Side-chain swaps in a minibinder against an EthD domain-containing protein

The target was an EthD domain-containing protein from Herpotrichiellaceae.

Target sequence: MSLQKVDRISILCKRKPGISEDEFHNYWANHHGPLCQELLCKYGIIKYNQFHITPEYKDKLAAFGVQAPSYDGMAEFLVHRFEDMVTFFTAPEYLEKIRPDELKFVDQDTIIFLAGVDYVVVDNNKPVVHKGDSAFSDRRMKNIYPSKL

Starting minibinder sequence: MKTFEILPTYTKEELTEILAEFQKIGKKLKAIEDDDSEEAEKLRDQLIRRFFSVRKALKEAEKKLQ

Backbone model:
Amino acid sequence: MSLQKVDRISILCKRKPGISEDEFHNYWANHHGPLCQELLCKYGIIKYNQFHITPEYKDKLAAFGVQAPSYDGMAEFLVHRFEDMVTFFTAPEYLEKIRPDELKFVDQDTIIFLAGVDYVVVDNNKPVVHKGDSAFSDRRMKNIYPSKL
Amino acid sequence: MKTFEILPTYTKEELTEILAEFQKIGKKLKAIEDDDSEEAEKLRDQLIRRFFSVRKALKEAEKKLQ
């Protein structure tokens, strides 16, 4: 197993007012996601993941007495450098095709950006050993992510 | 009442200027992507800062087109 340095940017959002949860999740997964694929690959996005906070799981947590989250989704981007994400969001193809599509199903006023490092301790049921340069430290820490996904 | 679903374009003068700023930011970031110098890091920070400022302007312009 080899490790690579990555940055993670995550974007929390709520669905646009006036659409159902089913409409949001189906549109995001089946229409918006595929719309983004080619451009994400072109701009070197290592991984794009959609975390769908669906009614089924909100209801499951509520049934266990756990407060359901108010958000509907989180888009997750793994990149080599934080600025790769900015380069993607400033691309003409993004601004022309993807941004207008986001306006159809995302409540833009609810967007929260999260940026940080992933420190993987267990991967695919196996411990990840961090020593030397990969050991967590404050300012010098880089994201350490297994190269096989 | 208009919705975001029918906002297909950035054809207005304000949106054209905003899109041009985004393209400028992206080109400059690409030009220094392999530069590890301290000066390149400072420029990246400046460009990222500008990106979020321009993004805020984009969101305001999009609201006006509703």
């Amino acid at each position: 197993m080899s490790l690579q340095k990555v940055d993670r940017i995550s974007i929390l959002c709520k669905r646009k007012p006036g659409i159902s949860e089913d409409e949001f999740h189906n549109y995001w997964a089946n229409h918006h996601g595929p719309l983004c694929q080619e451009l994400l690959c072109k701009y070197g996005i290592i991984k794009y993941n959609q975390f769908h906070i669906t009614p089924e799981y909100k209801d499951k947590l509520a049934a266990f007495g756990v407060q359901a989250p108010s958000y509907d989704g989180m888009a997750e981007f793994l990149v080599h450098r934080f600025e790769d994400m900015v380069t993607f969001f400033t691309a003409p193809e993004y601004l022309e095709k993807i941004r207008p599509d986001e306006l159809k199903f995302v409540d833009q006023d609810t967007i929260i950006f999260l940026a940080g490092v992933d420190y993987v301790v267990v991967d695919n049921n196996k411990p990840v050993v961090h020593k030397g340069d990969s050991a967590f430290s404050d300012r010098r820490m880089k994201n350490i992510y297994p190269s096989k996904l | 009442m208009k919705t975001f679903e029918i906002l297909p374009t950035y054809t207005k003068e304000e949106l054209t200027e905003i899109l041009a700023e985004f393209q400028k930011i992206g080109k400059k970031l690409k030009a220094i992507e392999d530069d590890d110098s301290e000066e390149a890091e400072k420029l990246r920070d400046q460009l990222i800062r500008r990106f979020f400022s321009v993004r805020k302007a984009l969101k305001e312009a999009e609201k006006k087109l509703q």

All structures and binding changes were predicted rather than measured, and reflect how a computer model judged each variant's interface.

The first mutant swapped binder Arg44 to Ser. This second-helix arginine lay against target Glu83 and formed a salt bridge with it, while also sitting near the like-charged target Arg81. The mutant underperformed the starting design in silico. It could not be placed reliably on the target, so its contacts were unknown, but a short, neutral serine probably could not replace the arginine's reach and charge.

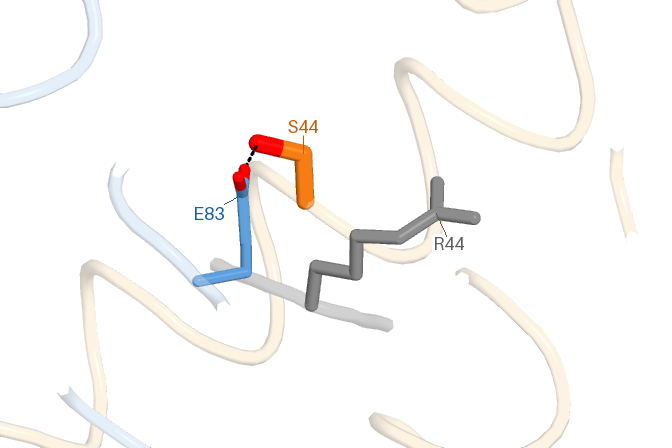
Arg44 to Ser beside target Glu83, with the old side chain in gray, the new one in orange and target residues in blue. Only one of the repeated predictions is pictured each time, with dashes for its possible hydrogen bonds; the text counts only contacts that most of the models share.

Binder Phe51, also in the second helix, rested against target Val86, Phe89 and Thr90. Swapping Phe51 to Leu gave a mutant that underperformed by a wide margin in silico. The binding arrangement was again uncertain, suggesting that this largely nonpolar patch needed the broad face of a ring more than hydrophobicity alone.

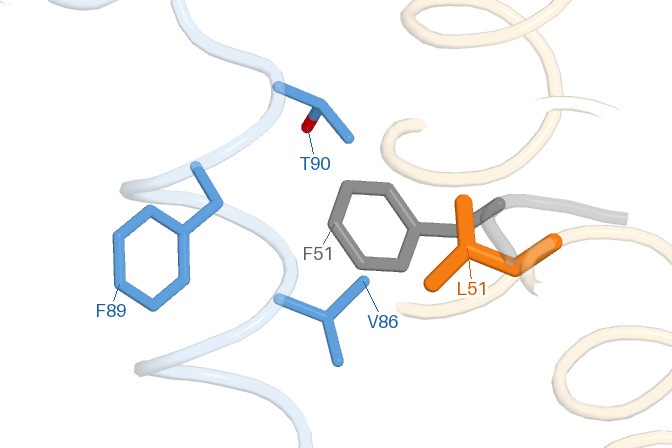
Phe51 to Leu, with target Val86, Phe89 and Thr90.

The swap of Glu62 to Leu replaced a second-helix residue that paired with the charge of target Arg99 and touched target Leu103. Predicted performance was essentially unchanged, and the starting design remained the current lead. Leucine kept the Leu103 contact without the salt bridge, while binder Lys59 lost its hydrogen bond to the backbone of target Gln108. Nonpolar contact with Leu103 may have been enough at this position.

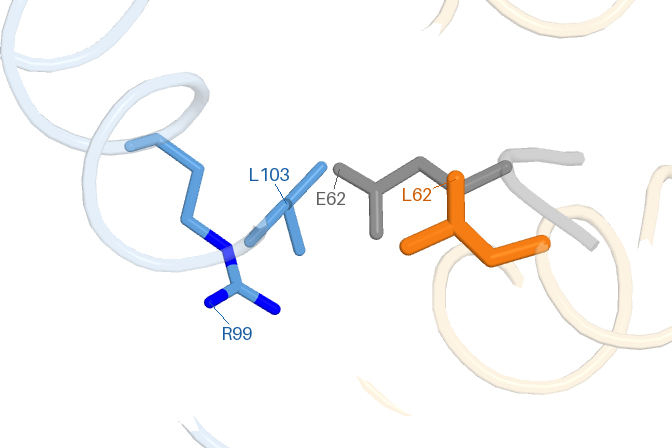
Glu62 to Leu, with target Arg99 and Leu103.

In the first helix, binder Gln23 only grazed target Thr90 and Pro92. The Gln23 to Val mutant outperformed the starting design in silico and became the current lead. Valine brushed the same residues as well as target Leu95, and binder Lys59 settled against target Gln108. A compact nonpolar group plausibly suited this edge better than a polar amide, although such light contacts explained the gain only in part.

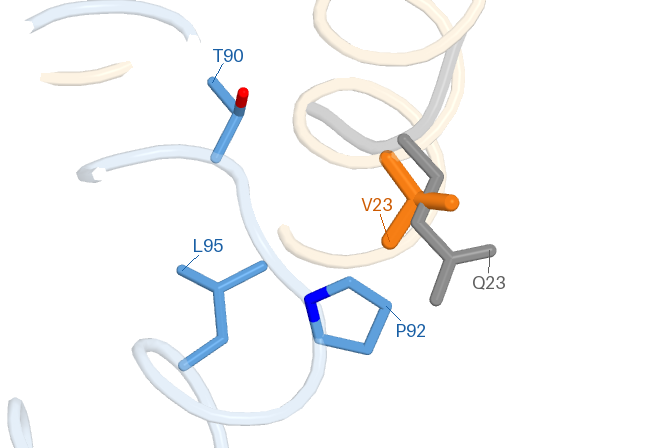
Gln23 to Val, with target Thr90, Pro92 and Leu95.

Ala61 to Ser altered a second-helix binder position that had no lasting contact with the target. In silico, this mutant underperformed the current lead. Serine made no lasting contact either, so the interface offered no explanation. Its lower tendency to form helices was one possible cause.

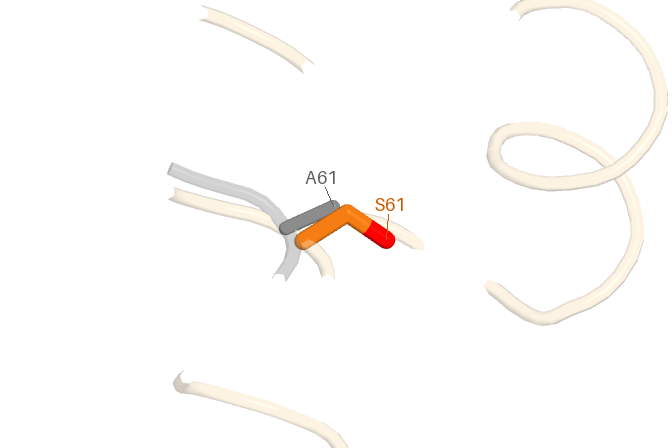
Ala61 to Ser, with no target residue near enough to be drawn.

Binder Leu19 lay in the first helix against target Leu95. With Leu19 swapped to Lys, the design outperformed the current lead in silico and replaced it, carrying Val23 forward. Lysine still leaned on Leu95, presumably through its hydrocarbon stem, and binder Arg44 no longer sat close to target Arg81. The positive tip may have suited the nearby target Glu96, although no salt bridge was seen.

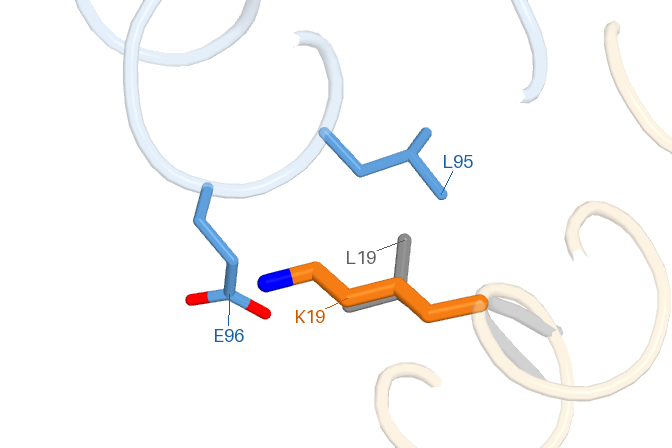
Leu19 to Lys, with target Leu95 and Glu96.

The next mutant swapped Ile48 to Val, shortening a second-helix side chain that touched target Phe82 and Val86. It performed on a par with the current lead in silico and was not kept. Valine preserved both contacts, which probably explained the tolerance. The salt bridges from binder Glu33 to target Arg81 and from binder Arg44 to target Glu83 both disappeared at no evident net cost.

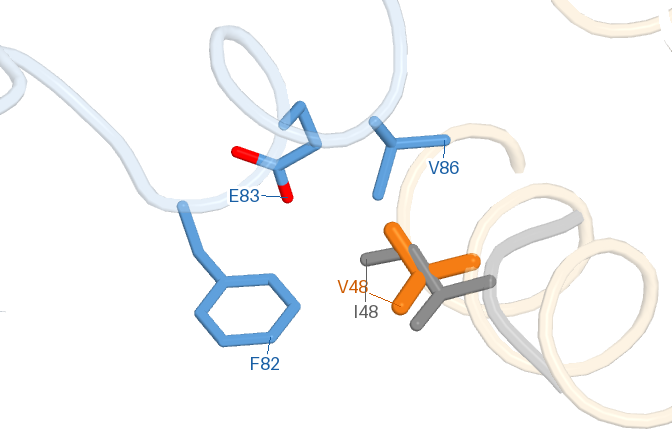
Ile48 to Val, with target Phe82, Glu83 and Val86.

Glu62 to Asp revisited the binder residue that met target Arg99 and Leu103. This mutant heavily underperformed the current lead in silico. Aspartate retained the Arg99 salt bridge but no longer reached Leu103. Leucine had done the reverse in an earlier background without penalty, so contact with Leu103 appeared to matter more than charge. Aspartate's poor fit to helices may have added to the loss.

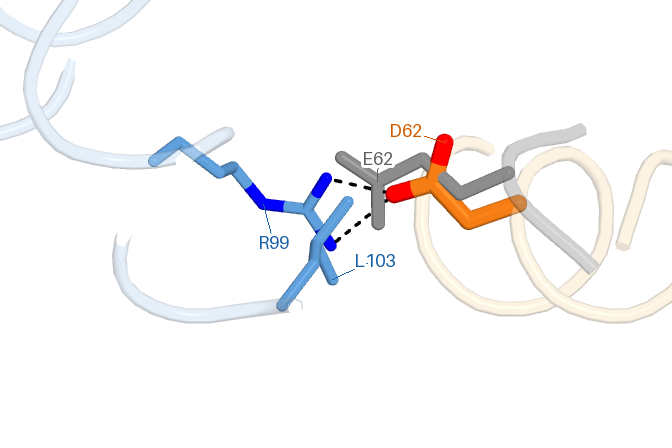
Glu62 to Asp, with target Arg99 and Leu103.

Binder Leu58, one helical turn from Glu62, lay along target Arg99. Swapping Leu58 to Val produced a mutant that underperformed in silico. Valine made no steady contact with the target, and in the first helix, binder Lys19 and Ile25 lost touch with target Leu95 and Thr90, respectively. A shorter side chain that branched next to the backbone probably offered less reach and less support for the helix.

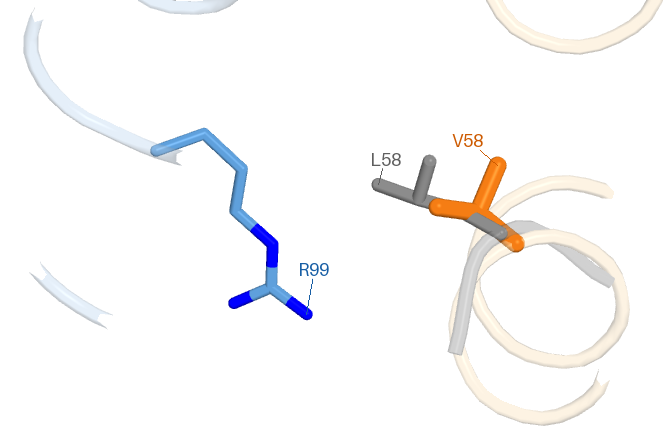
Leu58 to Val, with target Arg99.

Lys12 to Gln removed a charge from a first-helix binder position with no persistent target contact. The mutant matched the current lead in silico and was set aside. Glutamine likewise stayed off the target, consistent with a permissive position. Elsewhere, binder Glu62 gained packing against target Arg99, while binder Lys19, Ile48 and Leu58 each lost some contact.

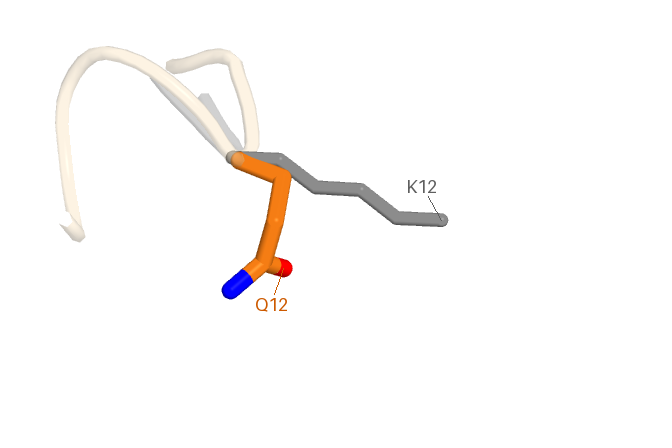
Lys12 to Gln, with no target residue within drawing range.

Late in the first helix, binder Leu29 nestled against target Glu83 and Val86. The Leu29 to Met mutant underperformed the current lead in silico. Methionine touched the same residues, but binder Ile48 lost target Val86, binder Glu33 lost its salt bridge to target Arg81, and binder Arg44 drew near that arginine. The longer, more flexible side chain may have disturbed the packing around it.

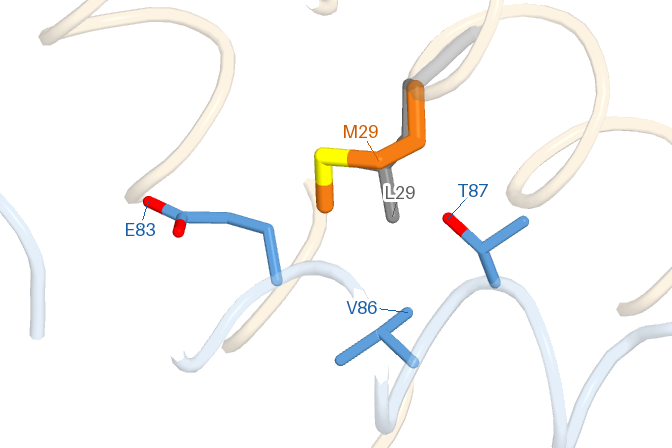
Leu29 to Met, with target Glu83, Val86 and Thr87.

Leu58 to Thr placed a small polar group where the binder's leucine had touched target Arg99. In silico, the result underperformed the current lead. Threonine did not hold the Arg99 contact, and the salt bridge between binder Glu33 and target Arg81 was lost. Because valine had also fared poorly, their shared short, branched shape seemed a likelier cause than polarity.

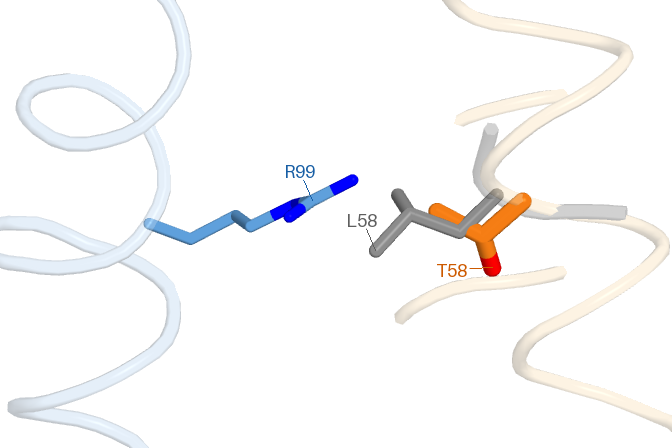
Leu58 to Thr, with target Arg99.

Binder Lys19, whose side chain rested on target Leu95, was then swapped to Phe. This mutant underperformed in silico. The ring still touched Leu95, but the binder shifted its position on the target. Leucine, lysine and phenylalanine had all made this contact, so lysine's advantage probably came from its charge or flexibility.

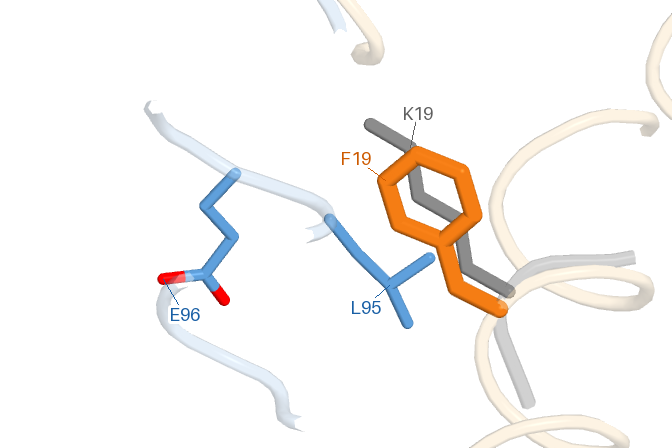
Lys19 to Phe, with target Leu95 and Glu96.

Binder Phe22 sat in the first helix against target Thr90 and Leu95. Swapping Phe22 to Leu yielded a mutant that outperformed the current lead in silico and took its place, retaining Lys19 and Val23. Leucine kept both contacts, and binder Leu29 gained one with target Thr87, while binder Ile25 and Leu58 let go of target Thr90 and Arg99, respectively. The smaller side chain may have let the helix seat more comfortably. The gain also suggested that Leu58 had mattered for more than its Arg99 contact.

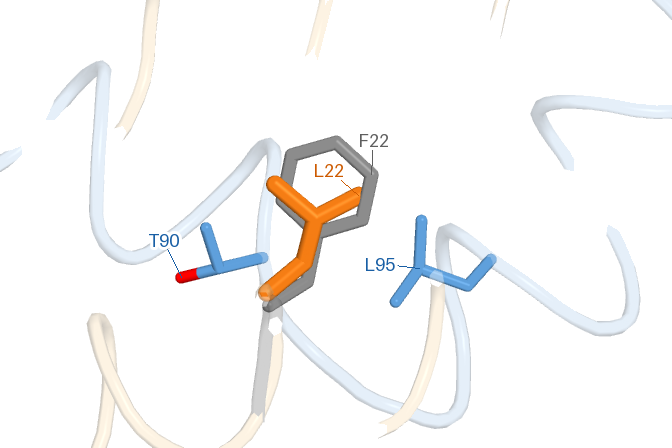
Phe22 to Leu, with target Thr90 and Leu95.

Asp45 to Ala trimmed a second-helix binder residue that did not consistently touch the target. Predicted performance stayed level with the current lead, and the swap was dropped. Alanine also remained clear of the target and the other contacts held, so the charge appeared dispensable.

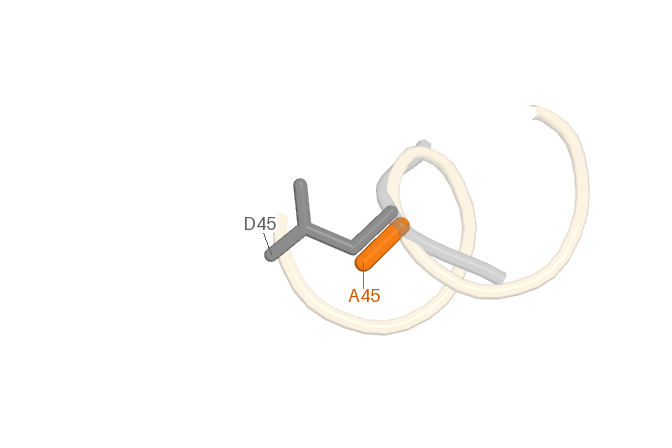
Asp45 to Ala, with no target residue close enough to show.

Ile48 to Val was tested again in the current lead, where the binder's isoleucine touched target Phe82, Glu83 and Val86. The mutant neither outperformed nor underperformed in silico and was not adopted. Valine lost Glu83, and binder Arg44 gave up its salt bridge to that residue and moved near target Arg81. As before, keeping the nonpolar contacts with Phe82 and Val86 seemed sufficient.

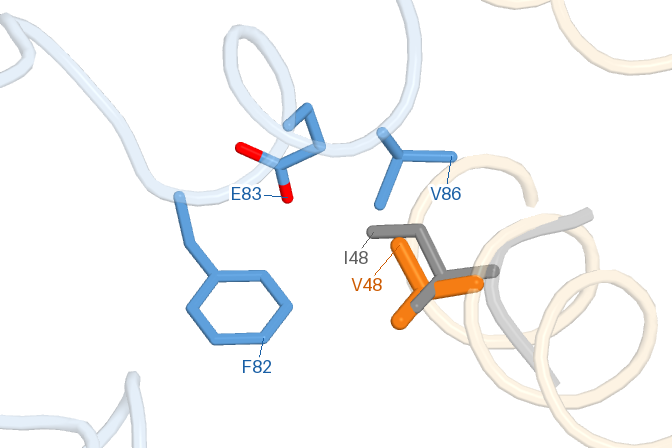
Ile48 to Val in the Leu22 background, with target Phe82, Glu83 and Val86.

Binder Glu13, in the first helix, had no steady partner on the target. Swapping Glu13 to Ala made no appreciable difference in silico, and the current lead stood. Alanine found no partner either, which probably accounted for the neutral result, although binder Lys19 slipped off target Leu95.

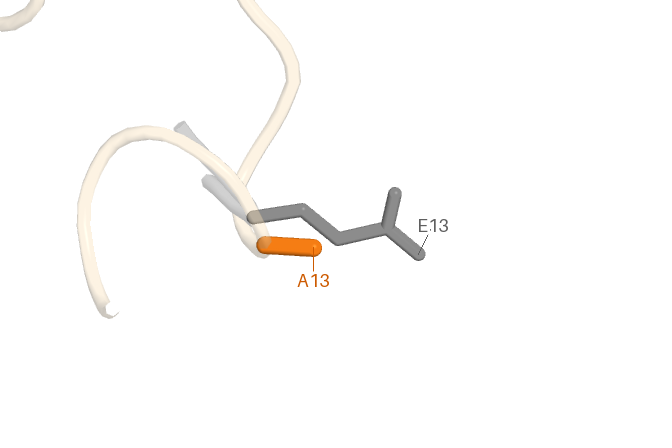
Glu13 to Ala, with no target residue near enough to appear.

The best design combined Gln23 to Val, Leu19 to Lys and Phe22 to Leu, all in the first helix. It far outperformed the starting design in silico, and its interface was predicted with confidence.

Final sequence: MKTFEILPTYTKEELTEIKAELVKIGKKLKAIEDDDSEEAEKLRDQLIRRFFSVRKALKEAEKKLQ

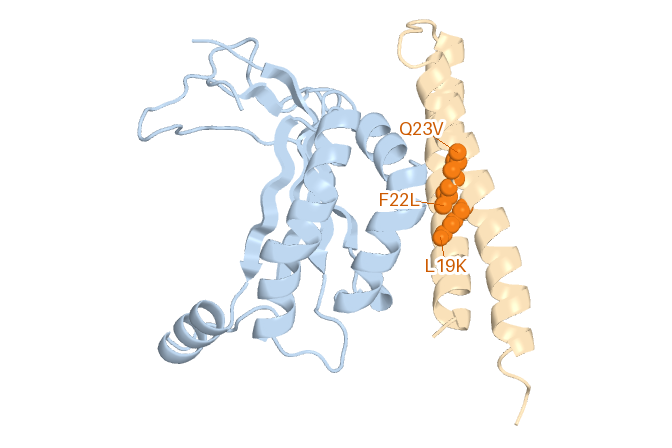
The final complex, with the target in pale blue, the binder in pale orange and side chains that differ from the start as orange spheres.

Overall, the predictions favored a nonpolar centre over target Phe82, Val86, Phe89 and Thr90, supplied by an aromatic ring at binder position 51, isoleucine or valine at 48, and leucine at 29. Along the patch formed by target Thr90, Pro92 and Leu95, they favored modest side chains at binder positions 22 and 23, leucine and valine, with a flexible lysine at 19. They also favored arginine at 44 facing target Glu83, leucine at 58, and a side chain at 62 long enough to reach target Leu103, charged or not. Binder Phe52 and Arg55 covered target Phe113, and binder Glu33, Lys59 and Lys63 made polar links to target Arg81, Gln108 and Asp109, respectively, but these positions were not varied.

The predictions argued most strongly against leucine at binder position 51 and aspartate at 62. They also disfavored phenylalanine at 19 or 22, methionine at 29, serine at 44 or 61, and short, branched residues at 58.